Minibinder variants against ribosomal protein uS9

The target is the bacterial small ribosomal subunit protein uS9.

Target sequence: MDQNWATGKRKTAVAQVQFFPKGKGNISINKKTVKEYFPVFDLFQIVLSPLKLLNQEKVFDFRIKVHGGGMKSQAEAARLGIARALVVFNPEWRKELKSAGFLRRDARKKERKKPGLKRARRAPQWAKR

Starting binder sequence: QNNFLLYIKSMIEKAKSKEELKYPNEALNNQHEHTMRVLARREAELAEMLRSGKYSREEVEDKRKEIERIKRYIRKVEELMEMVRRKQ

Co-folded model of the target and the binder:
Amino acid sequence: MDQNWATGKRKTAVAQVQFFPKGKGNISINKKTVKEYFPVFDLFQIVLSPLKLLNQEKVFDFRIKVHGGGMKSQAEAARLGIARALVVFNPEWRKELKSAGFLRRDARKKERKKPGLKRARRAPQWAKR
Amino acid sequence: QNNFLLYIKSMIEKAKSKEELKYPNEALNNQHEHTMRVLARREAELAEMLRSGKYSREEVEDKRKEIERIKRYIRKVEELMEMVRRKQ
């Protein structure tokens, strides 16, 4: 497996994260540097926070595509995607990233839903009603 | 499976100069220092759990198992750090 992919979502924002373990700390977002895409310091720091937490800022490269939502939601989606990729790469980081809140999904979007699509495809039409 | 440790080990094994060891050495030292702090925090949490008496035997045992897992991970990191020292 040459690359690890992970997805982060926050509100309507989606971040698709490519993780490259052999790197120098380069992070790109939509073909721009983190500072170019998120020039506001707080947003820039959100994206870097999982790496700062693990003291691995200069170790890995990431290529990230974001879309949807506002800038803060996109930064938080990217943070989640980065955190997920790091957990796949080193499972020992899971508890720490989770405790810092970097693996949280929007709790409101996780409200229980009825089993849906499979039953909606039903049953194709004829069955039990 | 711990792909970070496998990746670092591969870099150490393939290194042909001290310069090529700088990256794996830095990564290991950072991880060791960080994880030692995590261990210290978890041991302090266990001590407080025992002192307070508010936790079930199962909860205490789960914390002890977490601490042992962290210790095993630290030993693996230290083994790789020794590999770096031997090649320097």

Every structure described here, and every gain, loss or lack of change, is a computational estimate and not a measurement.

Candidate 1 carries R69I, in helix 3 of the binder, and is predicted to be deleterious. In the parent sequence, R69 lies against target E92 and forms a salt bridge with it. Isoleucine has neither the charge nor the reach to do this, so the missing ion pair is a plausible cause. The variant cannot be placed reliably on the target, and the parent sequence is kept.

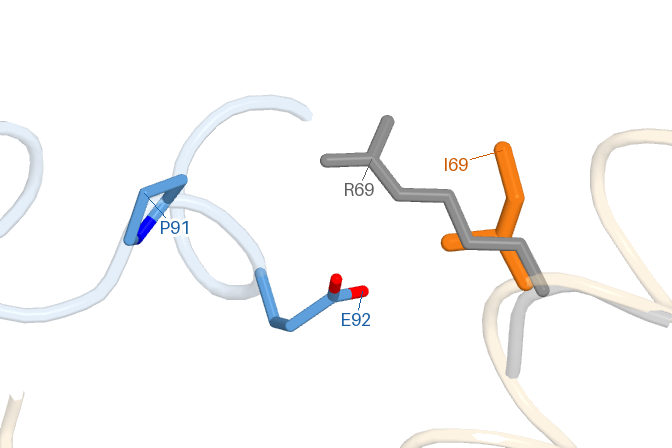
R69I laid onto the parent's pose near target P91 and E92, with the old side chain in gray, the new one in orange and target residues in blue. These views use one predicted model apiece and draw its polar contacts as dashes; the text goes by what most predictions agree on, which may be fewer bonds.

Candidate 2, E33N in helix 2, is predicted to be neutral. Neither the glutamate nor the asparagine holds a steady contact with the target here, which fits the indifference to a shorter, uncharged side chain. E33 stays.

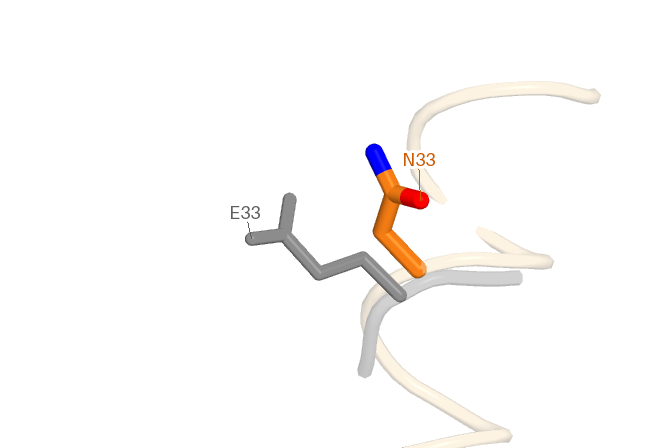
E33N on the binder, with no target residue near enough to be drawn.

With Q31I, also in helix 2, candidate 3 comes out behind in the prediction. Binder Q31 rests against target W93 and hydrogen bonds to it, while the isoleucine variant has no dependable binding geometry. The cause could be the lost hydrogen bond or the poor fit of a bulky, β-branched side chain, and this candidate alone cannot distinguish them. The mutation is dropped.

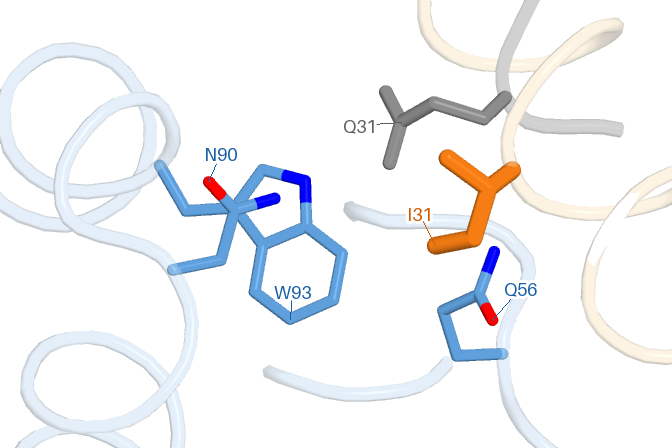
Q31I with target Q56, N90 and W93.

Candidate 4 introduces Y23I in helix 2, and predicted binding is about the same. The tyrosine lies against target V59, whereas the isoleucine only grazes target G23. Elsewhere, binder H34 stops packing against target E96, and binder R69 comes near the like charge of target K95. These shifts sound unfavorable, so the contacts do not readily explain the even result. Y23 is retained.

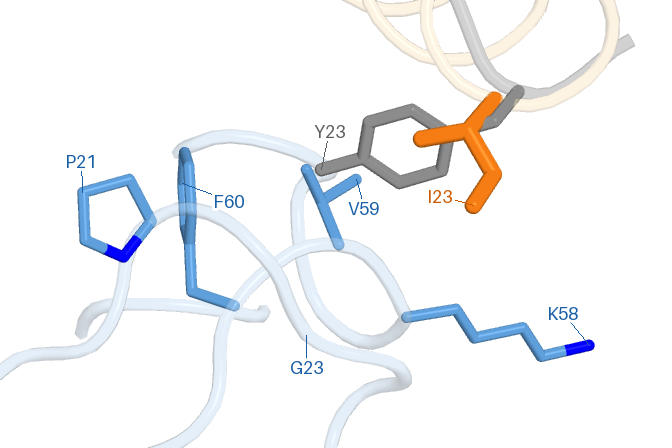
Y23I with target P21, G23, K58, V59 and F60.

Candidate 5, F4L in helix 1, is computed to be unfavorable. Binder F4 nestles against target F60, F89 and N90, and its backbone hydrogen bonds to that of F89. Leucine is still hydrophobic, but it is smaller and lacks a flat ring, which may matter beside two target phenylalanines. Its own contacts are unknown because the variant's placement is uncertain. The parent sequence stands.

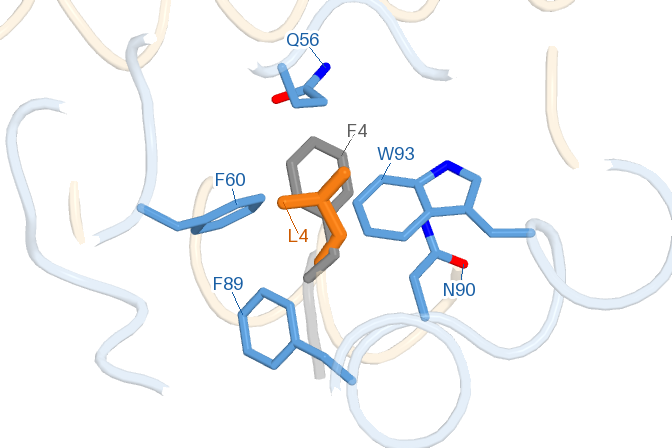
F4L laid onto the parent's pose, with target Q56, F60, F89, N90 and W93.

Candidate 6 combines F4V in helix 1 with E66R in helix 3, and predicted binding is weaker. Valine offers even less surface than leucine to the target's aromatic patch. Binder E66 packs against target K95 in a salt bridge, and arginine would turn that attraction into repulsion. No trustworthy arrangement of the complex emerges, and either mutation or both could be responsible. Neither is kept.

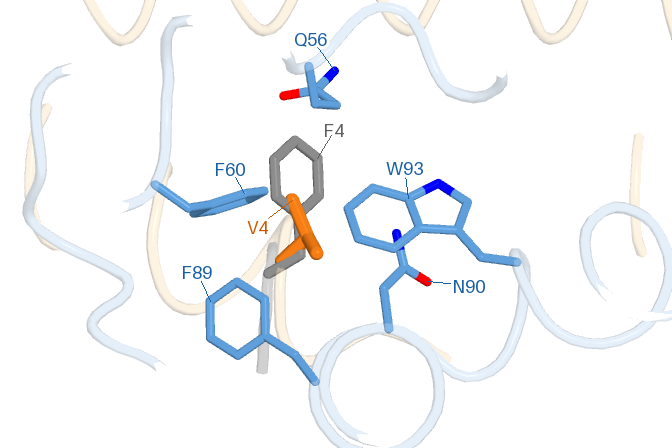
F4V laid onto the parent's pose, with target residues including F60, F89 and W93.

Candidate 7 has V38E in helix 2 and is inferior by the score. Binder V38 makes only glancing contact with target E96, so there is little packing to lose. The variant's position on the target is unresolved, but a likely explanation is that the mutation puts one carboxylate next to another. V38 remains.

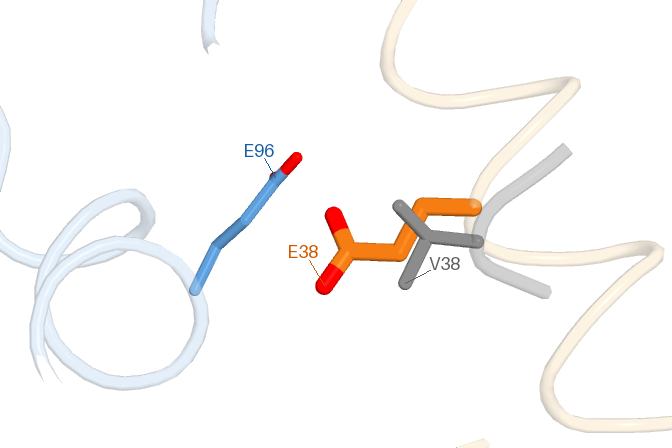
V38E beside target E96.

Candidate 8 pairs H34N in helix 2 with E66A in helix 3 and is predicted to be deleterious. Binder H34 touches target L54 and E96 and hydrogen bonds to the latter, contacts that the smaller asparagine might not reach. Alanine at binder position 66 cannot form the salt bridge to target K95. The model gives no reliable view of the new contacts, and the two effects cannot be separated. Both mutations are set aside.

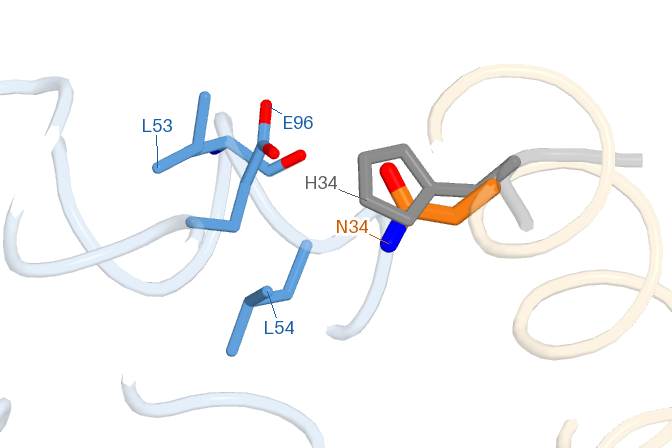
H34N with target L53, L54 and E96.

Candidate 9, M11E in helix 1, comes out far ahead in the prediction. The methionine has no lasting contact with the target, while the glutamate lies along target K22 and forms a salt bridge with it. Two contacts also appear on helix 2: binder E26 meets target V59, and the backbone of binder A27 hydrogen bonds to target Q56. Pairing with the lysine may anchor this edge of the interface and help helix 2 settle against the target's loops. This variant becomes the parent sequence.

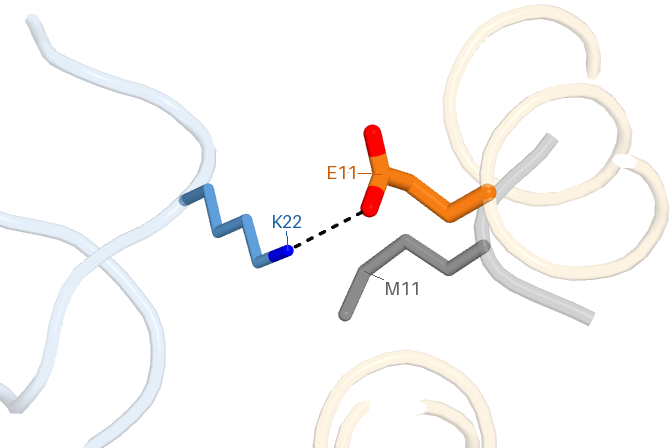
M11E beside target K22.

For candidate 10, V38S in helix 2, the computed effect is neutral. Serine, like valine, just brushes target E96. Since this small polar residue is tolerated, the earlier result with glutamate more probably reflects its charge or length than a need for valine, although the parent sequence has changed in between. The serine is not carried forward.

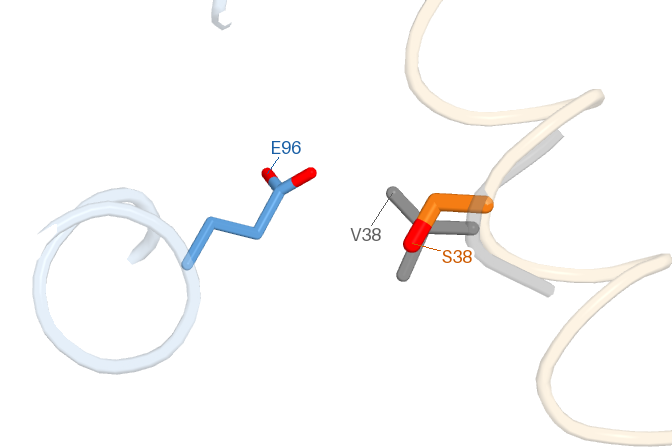
V38S beside target E96.

Candidate 11 brings N3F and I8M together in helix 1 and is predicted to be beneficial. Binder F3 keeps what asparagine had, a backbone-to-backbone hydrogen bond with target F89 and packing against that residue. Binder position 8 has no steady target contact as either isoleucine or methionine. Nearby, binder N2 regains the packing against target N90 seen in the starting design. A ring may suit F89 better, or the unbranched methionine may favor the helix, but neither mutation is tested alone. Both enter the parent sequence.

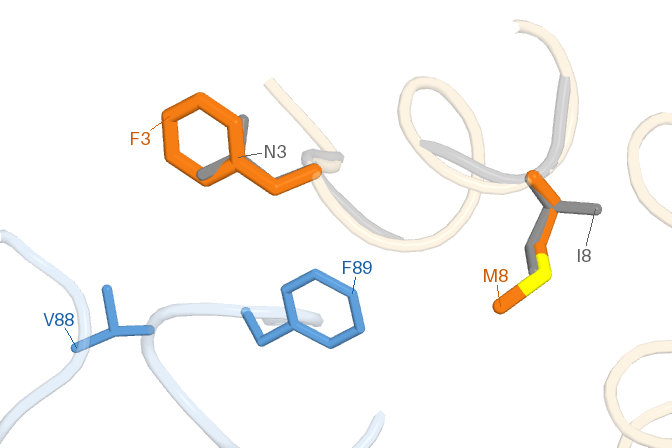
N3F and I8M, with target V88 and F89.

Candidate 12 makes the mutation N30V in helix 2, and predicted binding is weaker. Binder N30 sits against target N55 and hydrogen bonds with it, using the backbone of each residue. Valine keeps the packing but loses the hydrogen bonding. Although binder N2 picks up target P91, packing is lost between binder E11 and target K22, binder Y23 and target P21, and binder E26 and target V59. The asparagine therefore seems to help hold the binder in register with these loops, and it is retained.

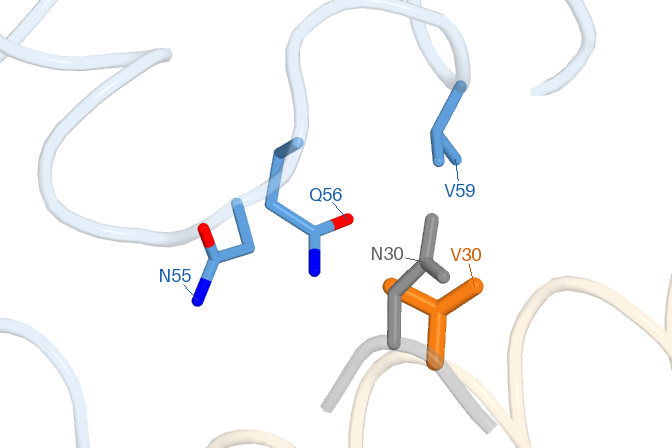
N30V with target N55, Q56 and V59.

Candidate 13, Q31A in helix 2, is superior by the score. Alanine gives up the glutamine's hydrogen bond and packing with target W93 and only skims target Q56. Further along the helix, target E96 changes partners: it loses binder H34, but gains packing from binder V38 and salt bridges from binder R41 and R42. A small residue may let the helix shift into this arrangement. Isoleucine and alanine both lack the glutamine's amide, so the earlier result with Q31I, on a different parent, looks more like a matter of bulk or shape. Q31A joins the parent sequence.

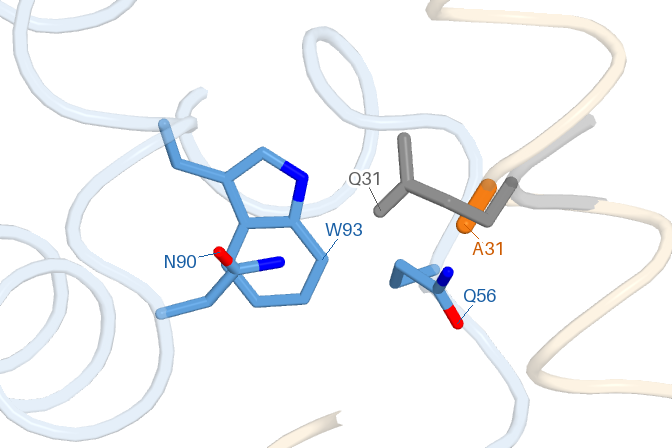
Q31A with target Q56, N90 and W93.

Candidate 14 carries F3Q in helix 1 and E26Q in helix 2, and it comes out level in the prediction. Binder Q3 preserves the backbone hydrogen bond and packing with target F89, and binder Q26 rests on target V59 as the glutamate does. Unless the two effects cancel, neither the ring at position 3 nor the charge at position 26 appears essential. The parent sequence is unchanged.

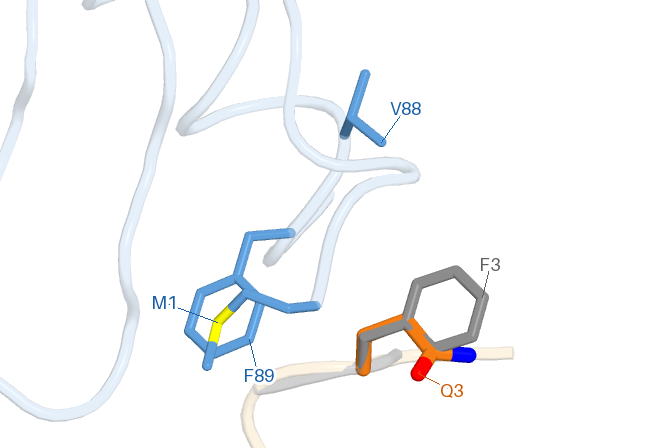
F3Q with target M1, V88 and F89.

Candidate 15, Y23W in helix 2, is predicted to be neutral. In the current parent, binder Y23 lies against target P21, K22 and V59 and hydrogen bonds to the P21 backbone. Tryptophan keeps that packing, extends it to target F60, and hydrogen bonds instead to the backbones of target G23 and V59. The added contacts bring no computed advantage, and together with Y23I this suggests a tolerant position. The tyrosine stays.

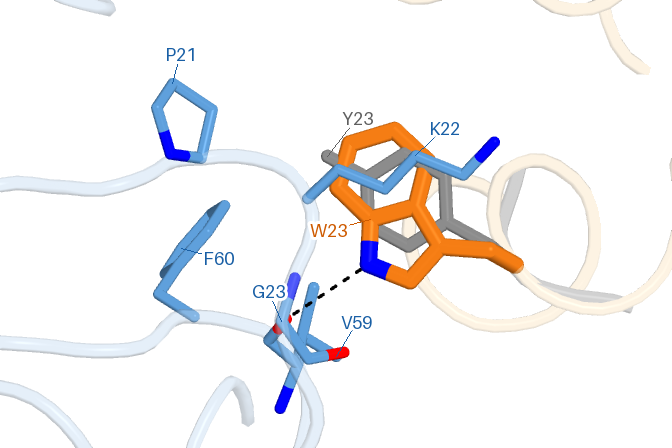
Y23W with target P21, K22, G23, V59 and F60.

With V60I in helix 3, candidate 16 leaves predicted binding essentially unchanged. Neither side chain engages the target in a sustained way, so an extra methylene group has little to act on. The mutation is not adopted.

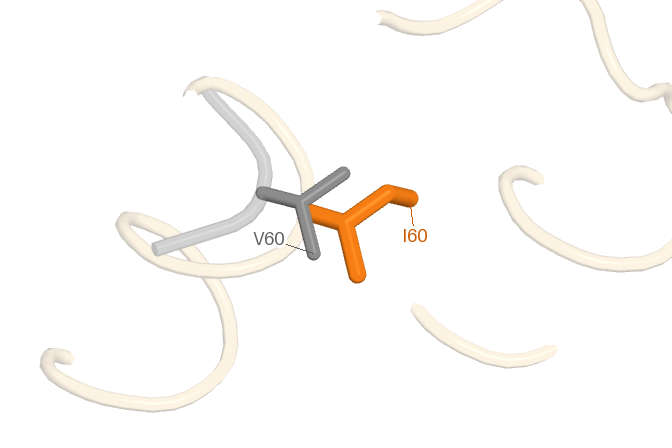
V60I on the binder, with no target residue close enough to show.

The best design overall is candidate 13, which carries N3F, I8M, M11E and Q31A. It comes out far ahead of the starting design in the prediction, and its interface is modelled with confidence.

Final binder sequence: QNFFLLYMKSEIEKAKSKEELKYPNEALNNAHEHTMRVLARREAELAEMLRSGKYSREEVEDKRKEIERIKRYIRKVEELMEMVRRKQ

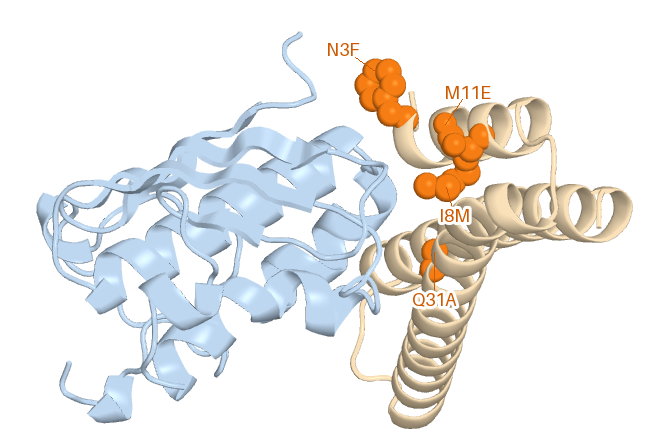
The whole final complex, with the target in pale blue, the binder in pale orange and the side chains that differ from the start as orange spheres.

The predictions favor a binder that meets the target's charged residues with opposite charges. Glutamate at binder position 11, facing target K22, gives the largest computed gain. Binder E66 pairs with target K95, binder R69 with target E92, and binder R41 and R42 with target E96. Variants that remove the arginine at position 69 or place an acid at position 38 fall behind. So do those that remove or reverse the charge at position 66, though that position is only ever changed alongside another.

Around target F89, N90 and W93, the predictions prefer phenylalanine at binder position 4 to a smaller aliphatic residue. It is supported by backbone hydrogen bonds from binder positions 3 and 4 to target F89, and by hydrogen bonds from binder N2 and Y73 to target N90. On helix 2 they favor a hydrogen-bonding asparagine at position 30, against target N55, and a small alanine at position 31, with the β-branched replacements tried at both sites best avoided. Binder H34, beside target L53 and L54, is reasonable to keep, although its contribution is not isolated. Binder positions 23, 33 and 60, and probably 3 and 26, accept the alternatives tried with little change in predicted binding.